# A minibinder against the putative sugar phosphate isomerase YwlF

The starting design is an 80-residue helical minibinder that rests its first and fourth helices against YwlF, a bacterial putative sugar phosphate isomerase.

Target sequence: MTEMTVVIGSDHAGFAMKEQICRYLQEKGYTVEDVGCQGTASCDYPDFALAVGEKIRSGQCRWGILICGSGVGMAIAVNKVPGVRAANVFDPAIAALAREHNDANVLTLGARFLSLAQACQIVEKFITTAFAGDRHARRVQKIAEIEQKFC

Starting binder sequence: SRLEKLIDMASDVLENKGIDPKEARELMEDFFKNHSFKNEEARQKAREYLSKKLKEYGLSEKEIKFILEDVFFFVDFYLN

All structures here are modeled, so every effect on binding is a prediction rather than a measurement.

On binder helix 1, K5 forms a salt bridge with target E27, M9 lies against target R23, D12 pairs with that same arginine, and N16 hydrogen-bonds to target Q20. On helix 4, F66 covers target loop residues L114 and S115, E69 hydrogen-bonds to that serine, and D70 hydrogen-bonds to the backbone of target L116 and A117. Further along, binder F73 sits among target Y24, A117, C120 and Q121, binder F74 meets target L116, and binder F77 leans on target Y24, E27 and K28.

Mutations always refer to the binder. Each variant is built from and compared with the incumbent, the best design so far.

## 1. D12→T/V13→M

D12→T/V13→M gives a predicted loss, so the starting design remains the incumbent. On helix 1, D12 pairs with target R23, while V13 grazes target Q20 and L116. Threonine removes the charge and methionine needs more room than valine. Either could be responsible, and the variant cannot be placed reliably enough to read its new contacts.

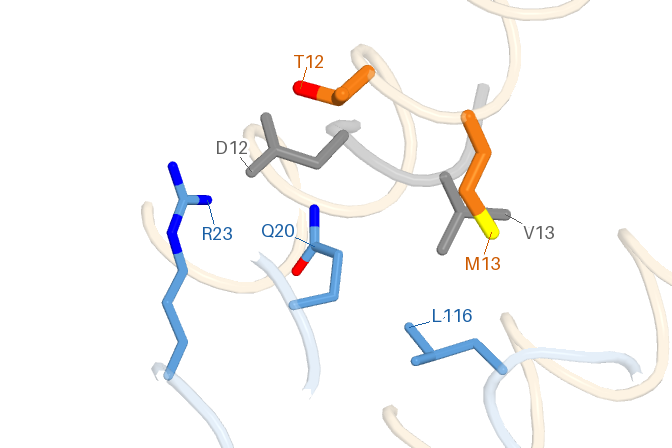
D12→T/V13→M with target Q20, R23 and L116, showing old side chains in gray, new ones in orange and target residues in blue. These views use one predicted model apiece and draw its polar contacts as dashes; a bond that most other predictions lack is treated as absent in the text.

## 2. K52→A

K52→A leaves the prediction essentially unchanged and is not kept. Neither lysine nor alanine at this helix 3 position makes a lasting contact with the target, which suggests that the long, charged side chain adds little to the interface.

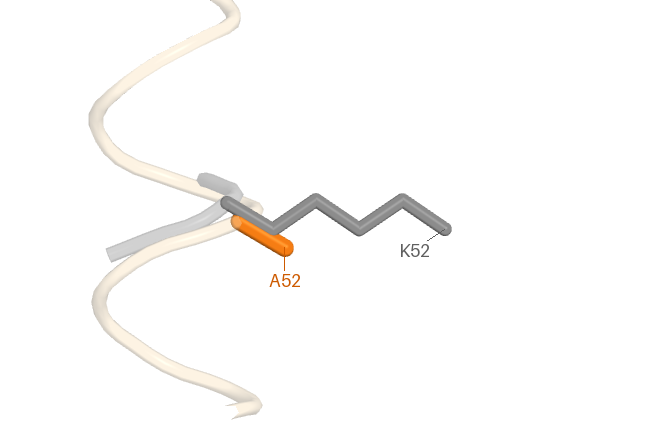
K52→A, with no target residue close enough to draw.

## 3. K38→D/E69→Q

The calculation disfavors K38→D/E69→Q, and the incumbent stands. K38 lies in a binder loop with no regular target partner, whereas E69 hydrogen-bonds to target S115. Glutamine can also bond to a hydroxyl, though usually less strongly than a carboxylate does. That may explain the loss, but the new binding geometry is uncertain and the charge reversal in the loop could contribute.

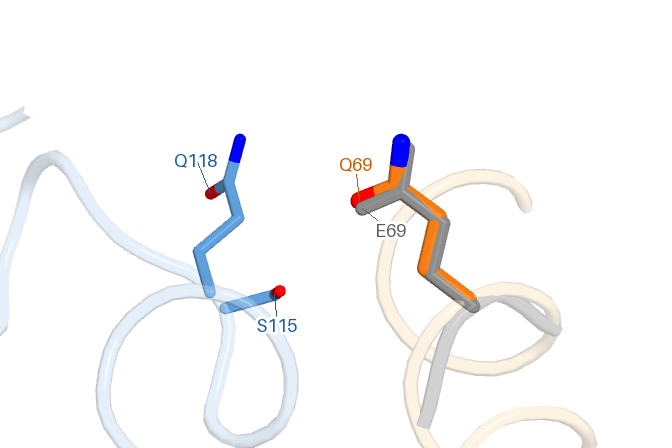
E69→Q beside target S115 and Q118.

## 4. K17→R

K17→R brings a predicted gain and becomes the incumbent. The helix 1 lysine has no persistent target contact, while arginine just reaches target S115. The charge is the same, so the longer reach and broader guanidinium group may be what helps, although so light a contact is only a partial explanation.

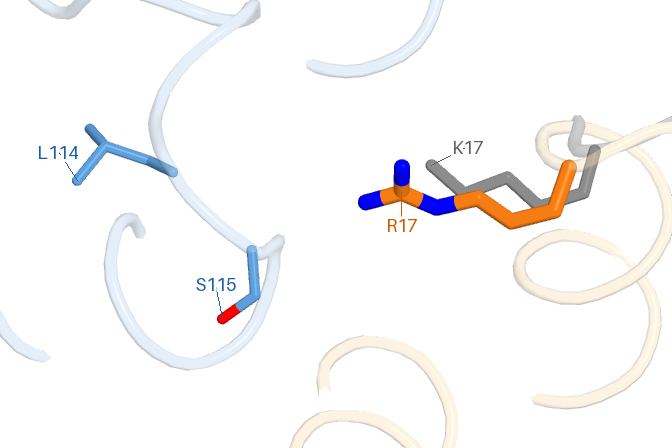
K17→R with target L114 and S115.

## 5. D70→S

With D70→S the predicted loss is large, and aspartate stays. D70 lies against target L116 and hydrogen-bonds to the backbone of target L116 and A117, where a helix begins. Backbone NH groups exposed at the start of a helix are natural partners for a carboxylate. Serine is shorter and neutral, so it probably cannot fill that role, and the model finds no dependable placement for the variant.

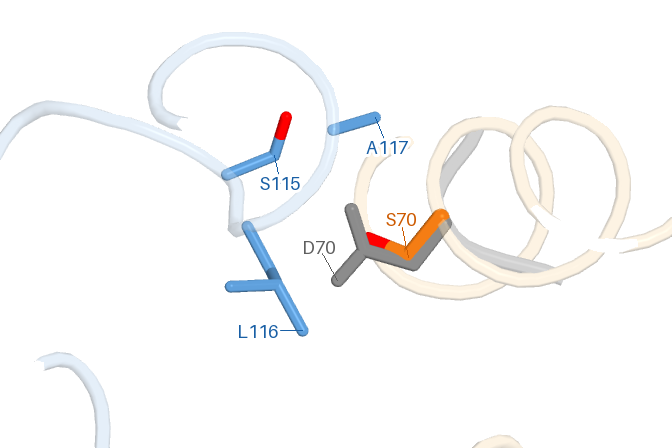
D70→S laid onto the earlier design's pose, with target S115, L116 and A117.

## 6. F31→L/N34→T

F31→L/N34→T comes out about level with the incumbent and is not carried forward. Both positions belong to helix 2, and neither engages the target consistently before or after mutation, which fits the neutral prediction.

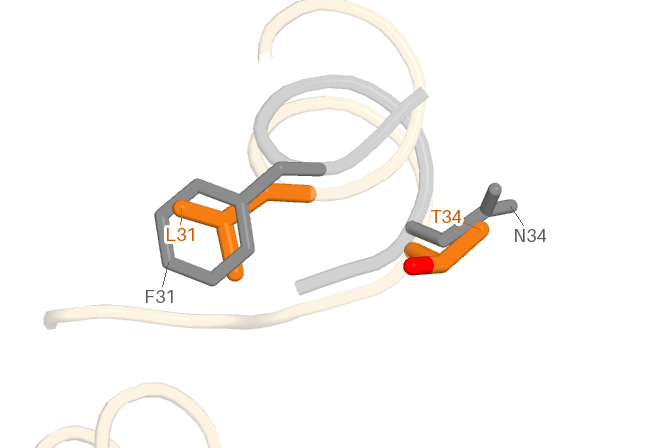
F31→L/N34→T, with no target residue within drawing distance.

## 7. R17→K/F66→M

R17→K/F66→M is strongly disfavored by the calculation and is dropped. The first mutation undoes the earlier gain near target S115. The second replaces the flat ring covering target L114 and S115 with a flexible chain. The size of the loss suggests that the ring matters too, but the variant's contacts are unresolved and the two effects cannot be cleanly separated.

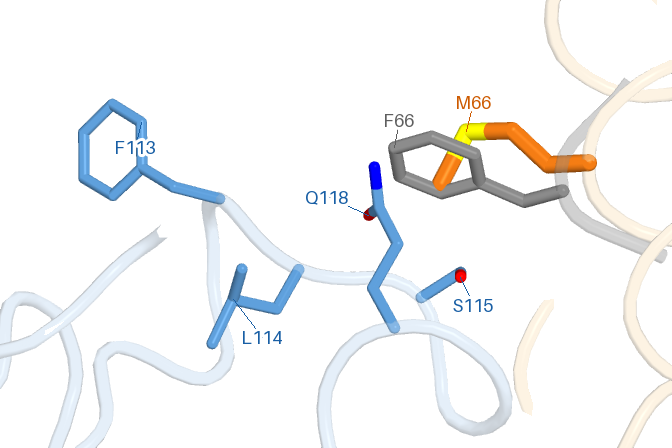
F66→M with target F113, L114, S115 and Q118.

## 8. M9→L

M9→L produces a large predicted loss, so methionine is retained. In the incumbent, M9 extends from helix 1 along target Q20 and R23; with leucine, the binder has no well-defined position. Both residues are hydrophobic and similar in size, which points to shape. Leucine's shorter, forked side chain may fit poorly against these long target side chains.

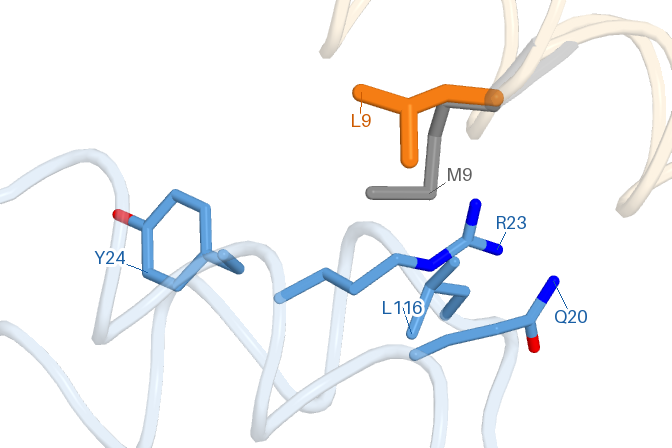
M9→L superimposed on the earlier design's pose, with target Q20, R23, Y24 and L116.

## 9. R2→N/K62→R

The calculation favors R2→N/K62→R, and both mutations enter the incumbent. Position 2 has no stable target contact in either form. On helix 4, K62 also lacks a partner, but R62 hydrogen-bonds to the backbone of target R112, a role that suits arginine's reach and donor groups. Binder F66 also gains contact with target F113, and binder D70 with target S115. A closer fit along this loop is the likely benefit, though K62→R is not tested alone.

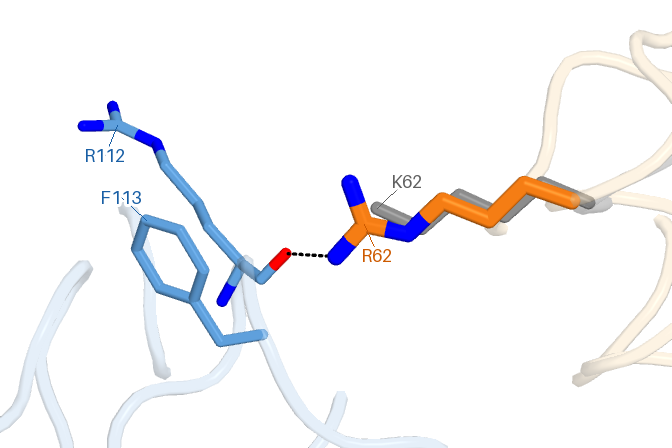
K62→R next to target R112 and F113.

## 10. F66→W/F73→V

For F66→W/F73→V, the result is a large predicted loss, and neither mutation is kept. F66 spans target F113, L114 and S115, while F73 nestles among target Y24, A117, C120 and Q121. Tryptophan may be too bulky for the loop, and valine too short to bridge the neighboring target helices. Without a trustworthy model of the new complex, either remains possible.

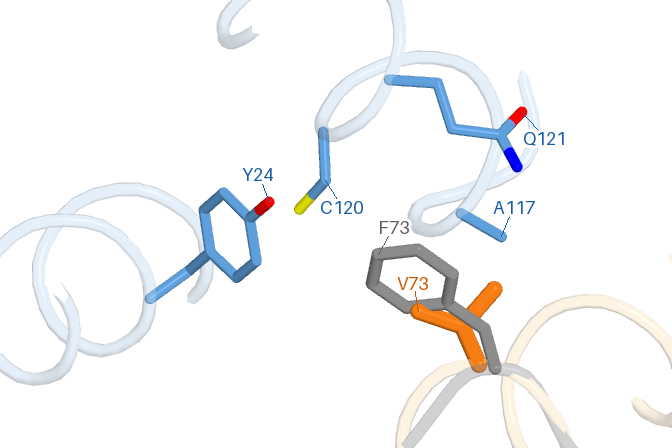
F73→V laid onto the earlier design's pose, with target Y24, A117, C120 and Q121.

## 11. D12→H/V13→Y

D12→H/V13→Y is heavily disfavored, leaving the incumbent in place. Histidine lacks the negative charge that D12 offers target R23, and tyrosine puts a large ring where V13 skims target Q20 and L116. How this variant would sit is unclear. As in variant 1, lost charge and added bulk arrive together, so neither can be singled out.

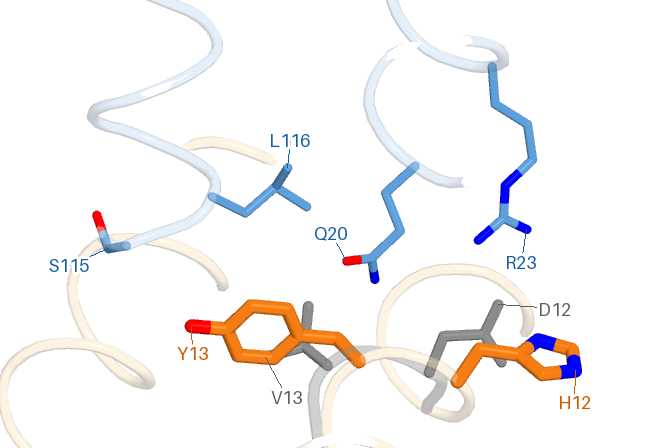
D12→H/V13→Y overlaid on the earlier design's pose, with target Q20, R23, S115 and L116.

## 12. E69→D/F73→I

E69→D/F73→I leads to a large predicted loss and is set aside. Aspartate keeps the charge of E69 but may fall short of target S115. Isoleucine stays hydrophobic but lacks the broad face that F73 presents to target Y24, A117, C120 and Q121. No reliable new contacts emerge. Together with variant 10, this suggests a need for the ring at position 73, although both variants carry a second mutation.

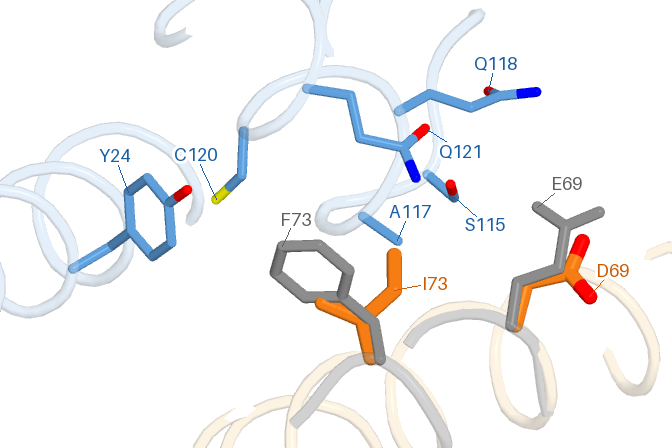
E69→D/F73→I laid onto the earlier design's pose, with target Y24, S115, A117, Q118, C120 and Q121.

## 13. M9→L/F66→A

The calculation strongly disfavors M9→L/F66→A, and the incumbent holds. M9 lines target Q20 and R23, and F66 covers the target loop from F113 to S115; the mutated binder cannot be positioned with confidence. Alanine presumably gives up most of the loop contact, but M9→L already causes a large loss alone, so this variant says little about position 66.

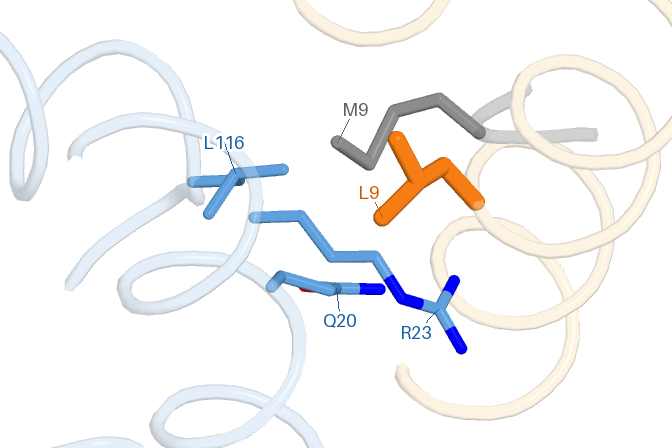
M9→L with target Q20, R23 and L116.

## 14. M9→S

M9→S results in a large predicted loss and is discarded. A small, polar serine offers little of the nonpolar surface that methionine lays against target Q20 and R23. The modeled complex is too uncertain to confirm this, but the serine and leucine results are both consistent with a need for reach at this position.

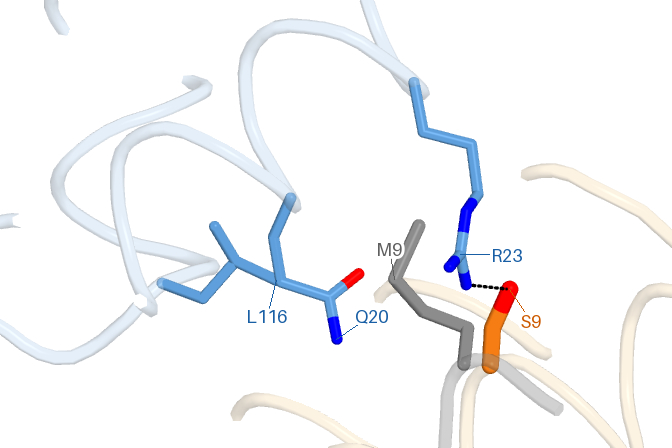
M9→S near target Q20, R23 and L116.

## 15. N16→D

N16→D is strongly disfavored by the calculation, so asparagine stays. Binder N16 touches target A16 and hydrogen-bonds to target Q20, while the aspartate variant has no clear binding arrangement. Aspartate has nearly the same shape, but it is charged and its side chain cannot donate a hydrogen bond. The site therefore seems to prefer a neutral amide.

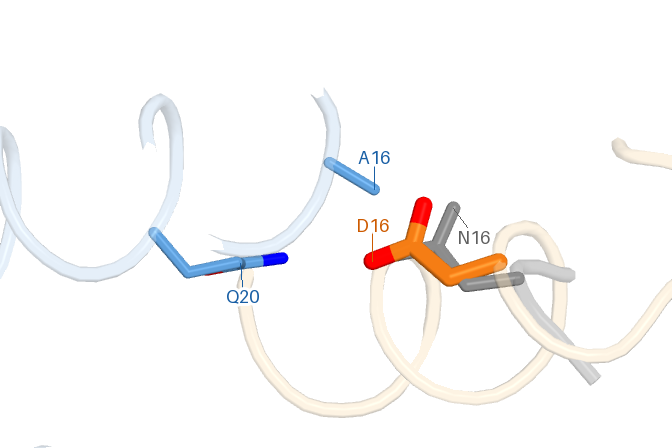
Binder N16→D with target A16 and Q20.

## 16. M9→F/R62→K

M9→F/R62→K gives a predicted loss and is not adopted. F9 keeps methionine's contacts with target Q20 and R23 and adds target Y24, while K62 loses the hydrogen bond to the backbone of target R112. That lost bond could account for the result, so phenylalanine's own effect is unknown. Unlike leucine and serine, it does preserve a defined interface, perhaps because it reaches far enough.

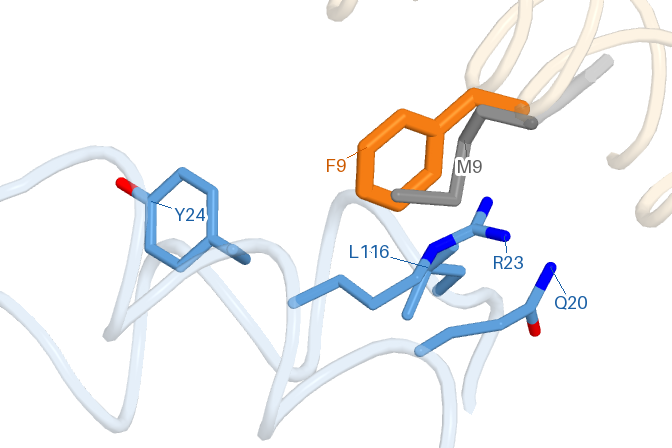
M9→F with target Q20, R23, Y24 and L116.

## 17. V13→T/E48→A

V13→T/E48→A yields a predicted gain and takes over as the incumbent. V13 only brushes target Q20 and L116, whereas threonine, similar in size, has a hydroxyl and hydrogen-bonds to that glutamine. The backbone of binder M9 also gains a bond to target Q20, while binder D70 loses its contact with target S115. Position 48, on helix 3, has no steady partner either way. The bonds around target Q20 are the likeliest source of the gain, though E48→A may share in it.

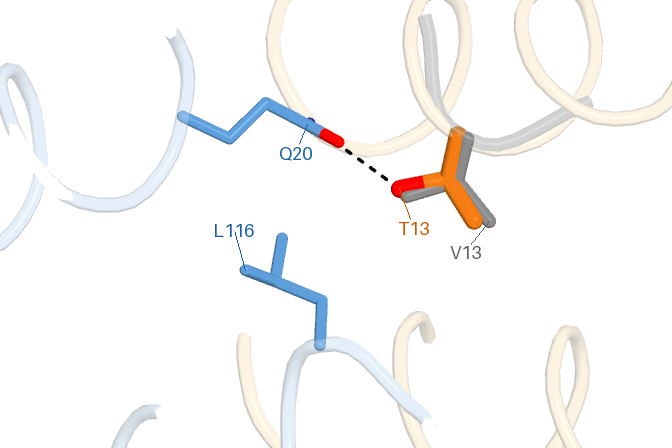
V13→T beside target Q20 and L116.

## 18. E63→D/F72→A

E63→D/F72→A is favored by the calculation, and both mutations are carried forward. They shorten an acidic side chain and remove an aromatic ring on helix 4. Neither position holds a target contact before or after, so the contacts do not explain the gain.

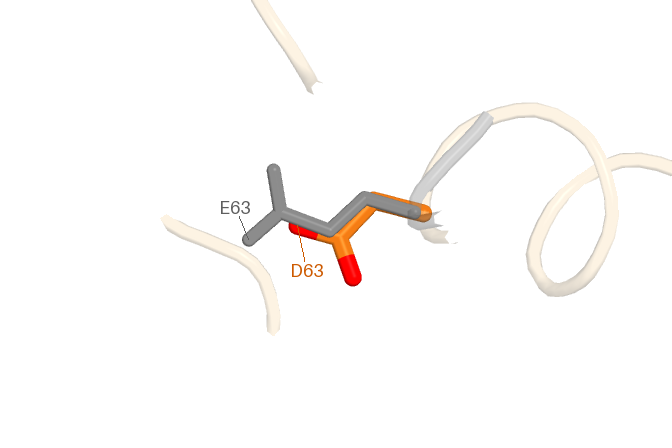
E63→D, with no target residue near enough to show.

## 19. N34→T/K38→D

N34→T/K38→D makes no appreciable difference to the prediction, and the incumbent is unchanged. These helix 2 and loop positions have no sustained contact with the target in either form. The tolerance of K38→D here suggests that E69→Q drives the loss in variant 3, although the surrounding sequence differs.

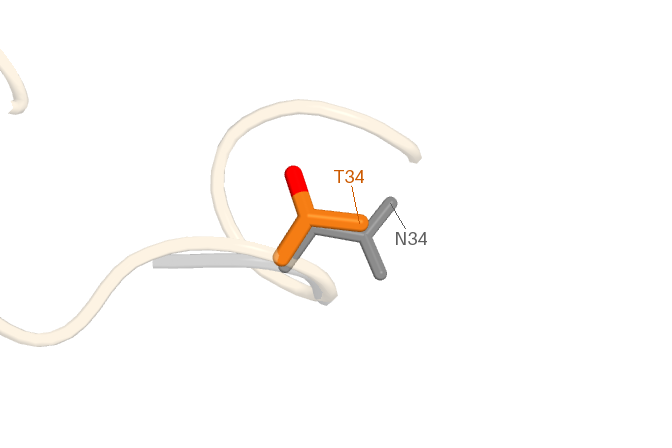
N34→T, with no target residue close enough to appear.

## The final design and what the target wants

The best design overall is variant 18, with a large predicted gain over the start. It carries R2→N/V13→T/K17→R/E48→A/K62→R/E63→D/F72→A, and its interface is modeled with confidence.

Final binder sequence: SNLEKLIDMASDTLENRGIDPKEARELMEDFFKNHSFKNEEARQKARAYLSKKLKEYGLSERDIKFILEDVAFFVDFYLN

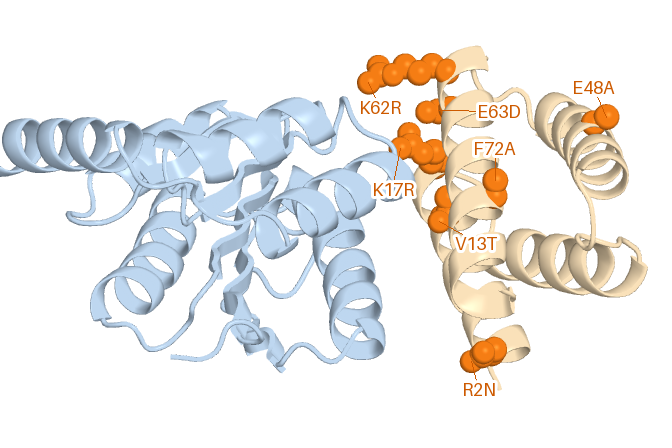
The whole final complex, with the target in pale blue, the binder in pale orange and side chains that differ from the start as orange spheres.

On binder helix 1, the predictions favor charges that complement the target, with K5 opposite target E27 and D12 opposite target R23. Around target Q20 they favor a long hydrophobic methionine at position 9, a small hydroxyl-bearing threonine at 13 and a neutral asparagine at 16. Arginine is preferred to lysine at 17, although it is not among the final design's steady contacts.

On helix 4, the favored design meets the target backbone with a long hydrogen-bond donor, R62, at target R112 and a carboxylate, D70, at target L116 and A117. Binder E69 bonds to target S115, while the rings of binder F66 and F73 cover the target loop and the patch between target Y24 and C120, respectively. Binder F74, F77 and Y78 extend the aromatic surface, the last against target E27, but like K5 they are untested by mutation.

The clearest things to avoid, each disfavored alone, are leucine or serine at binder position 9, aspartate at 16 and serine at 70. Paired mutations also argue, less directly, against removing the charge at 12 while enlarging 13, altering E69, or replacing F66 or F73. Overall, the predictions favor keeping the existing anchors and adding hydrogen bonds beside them through modest changes in side chain.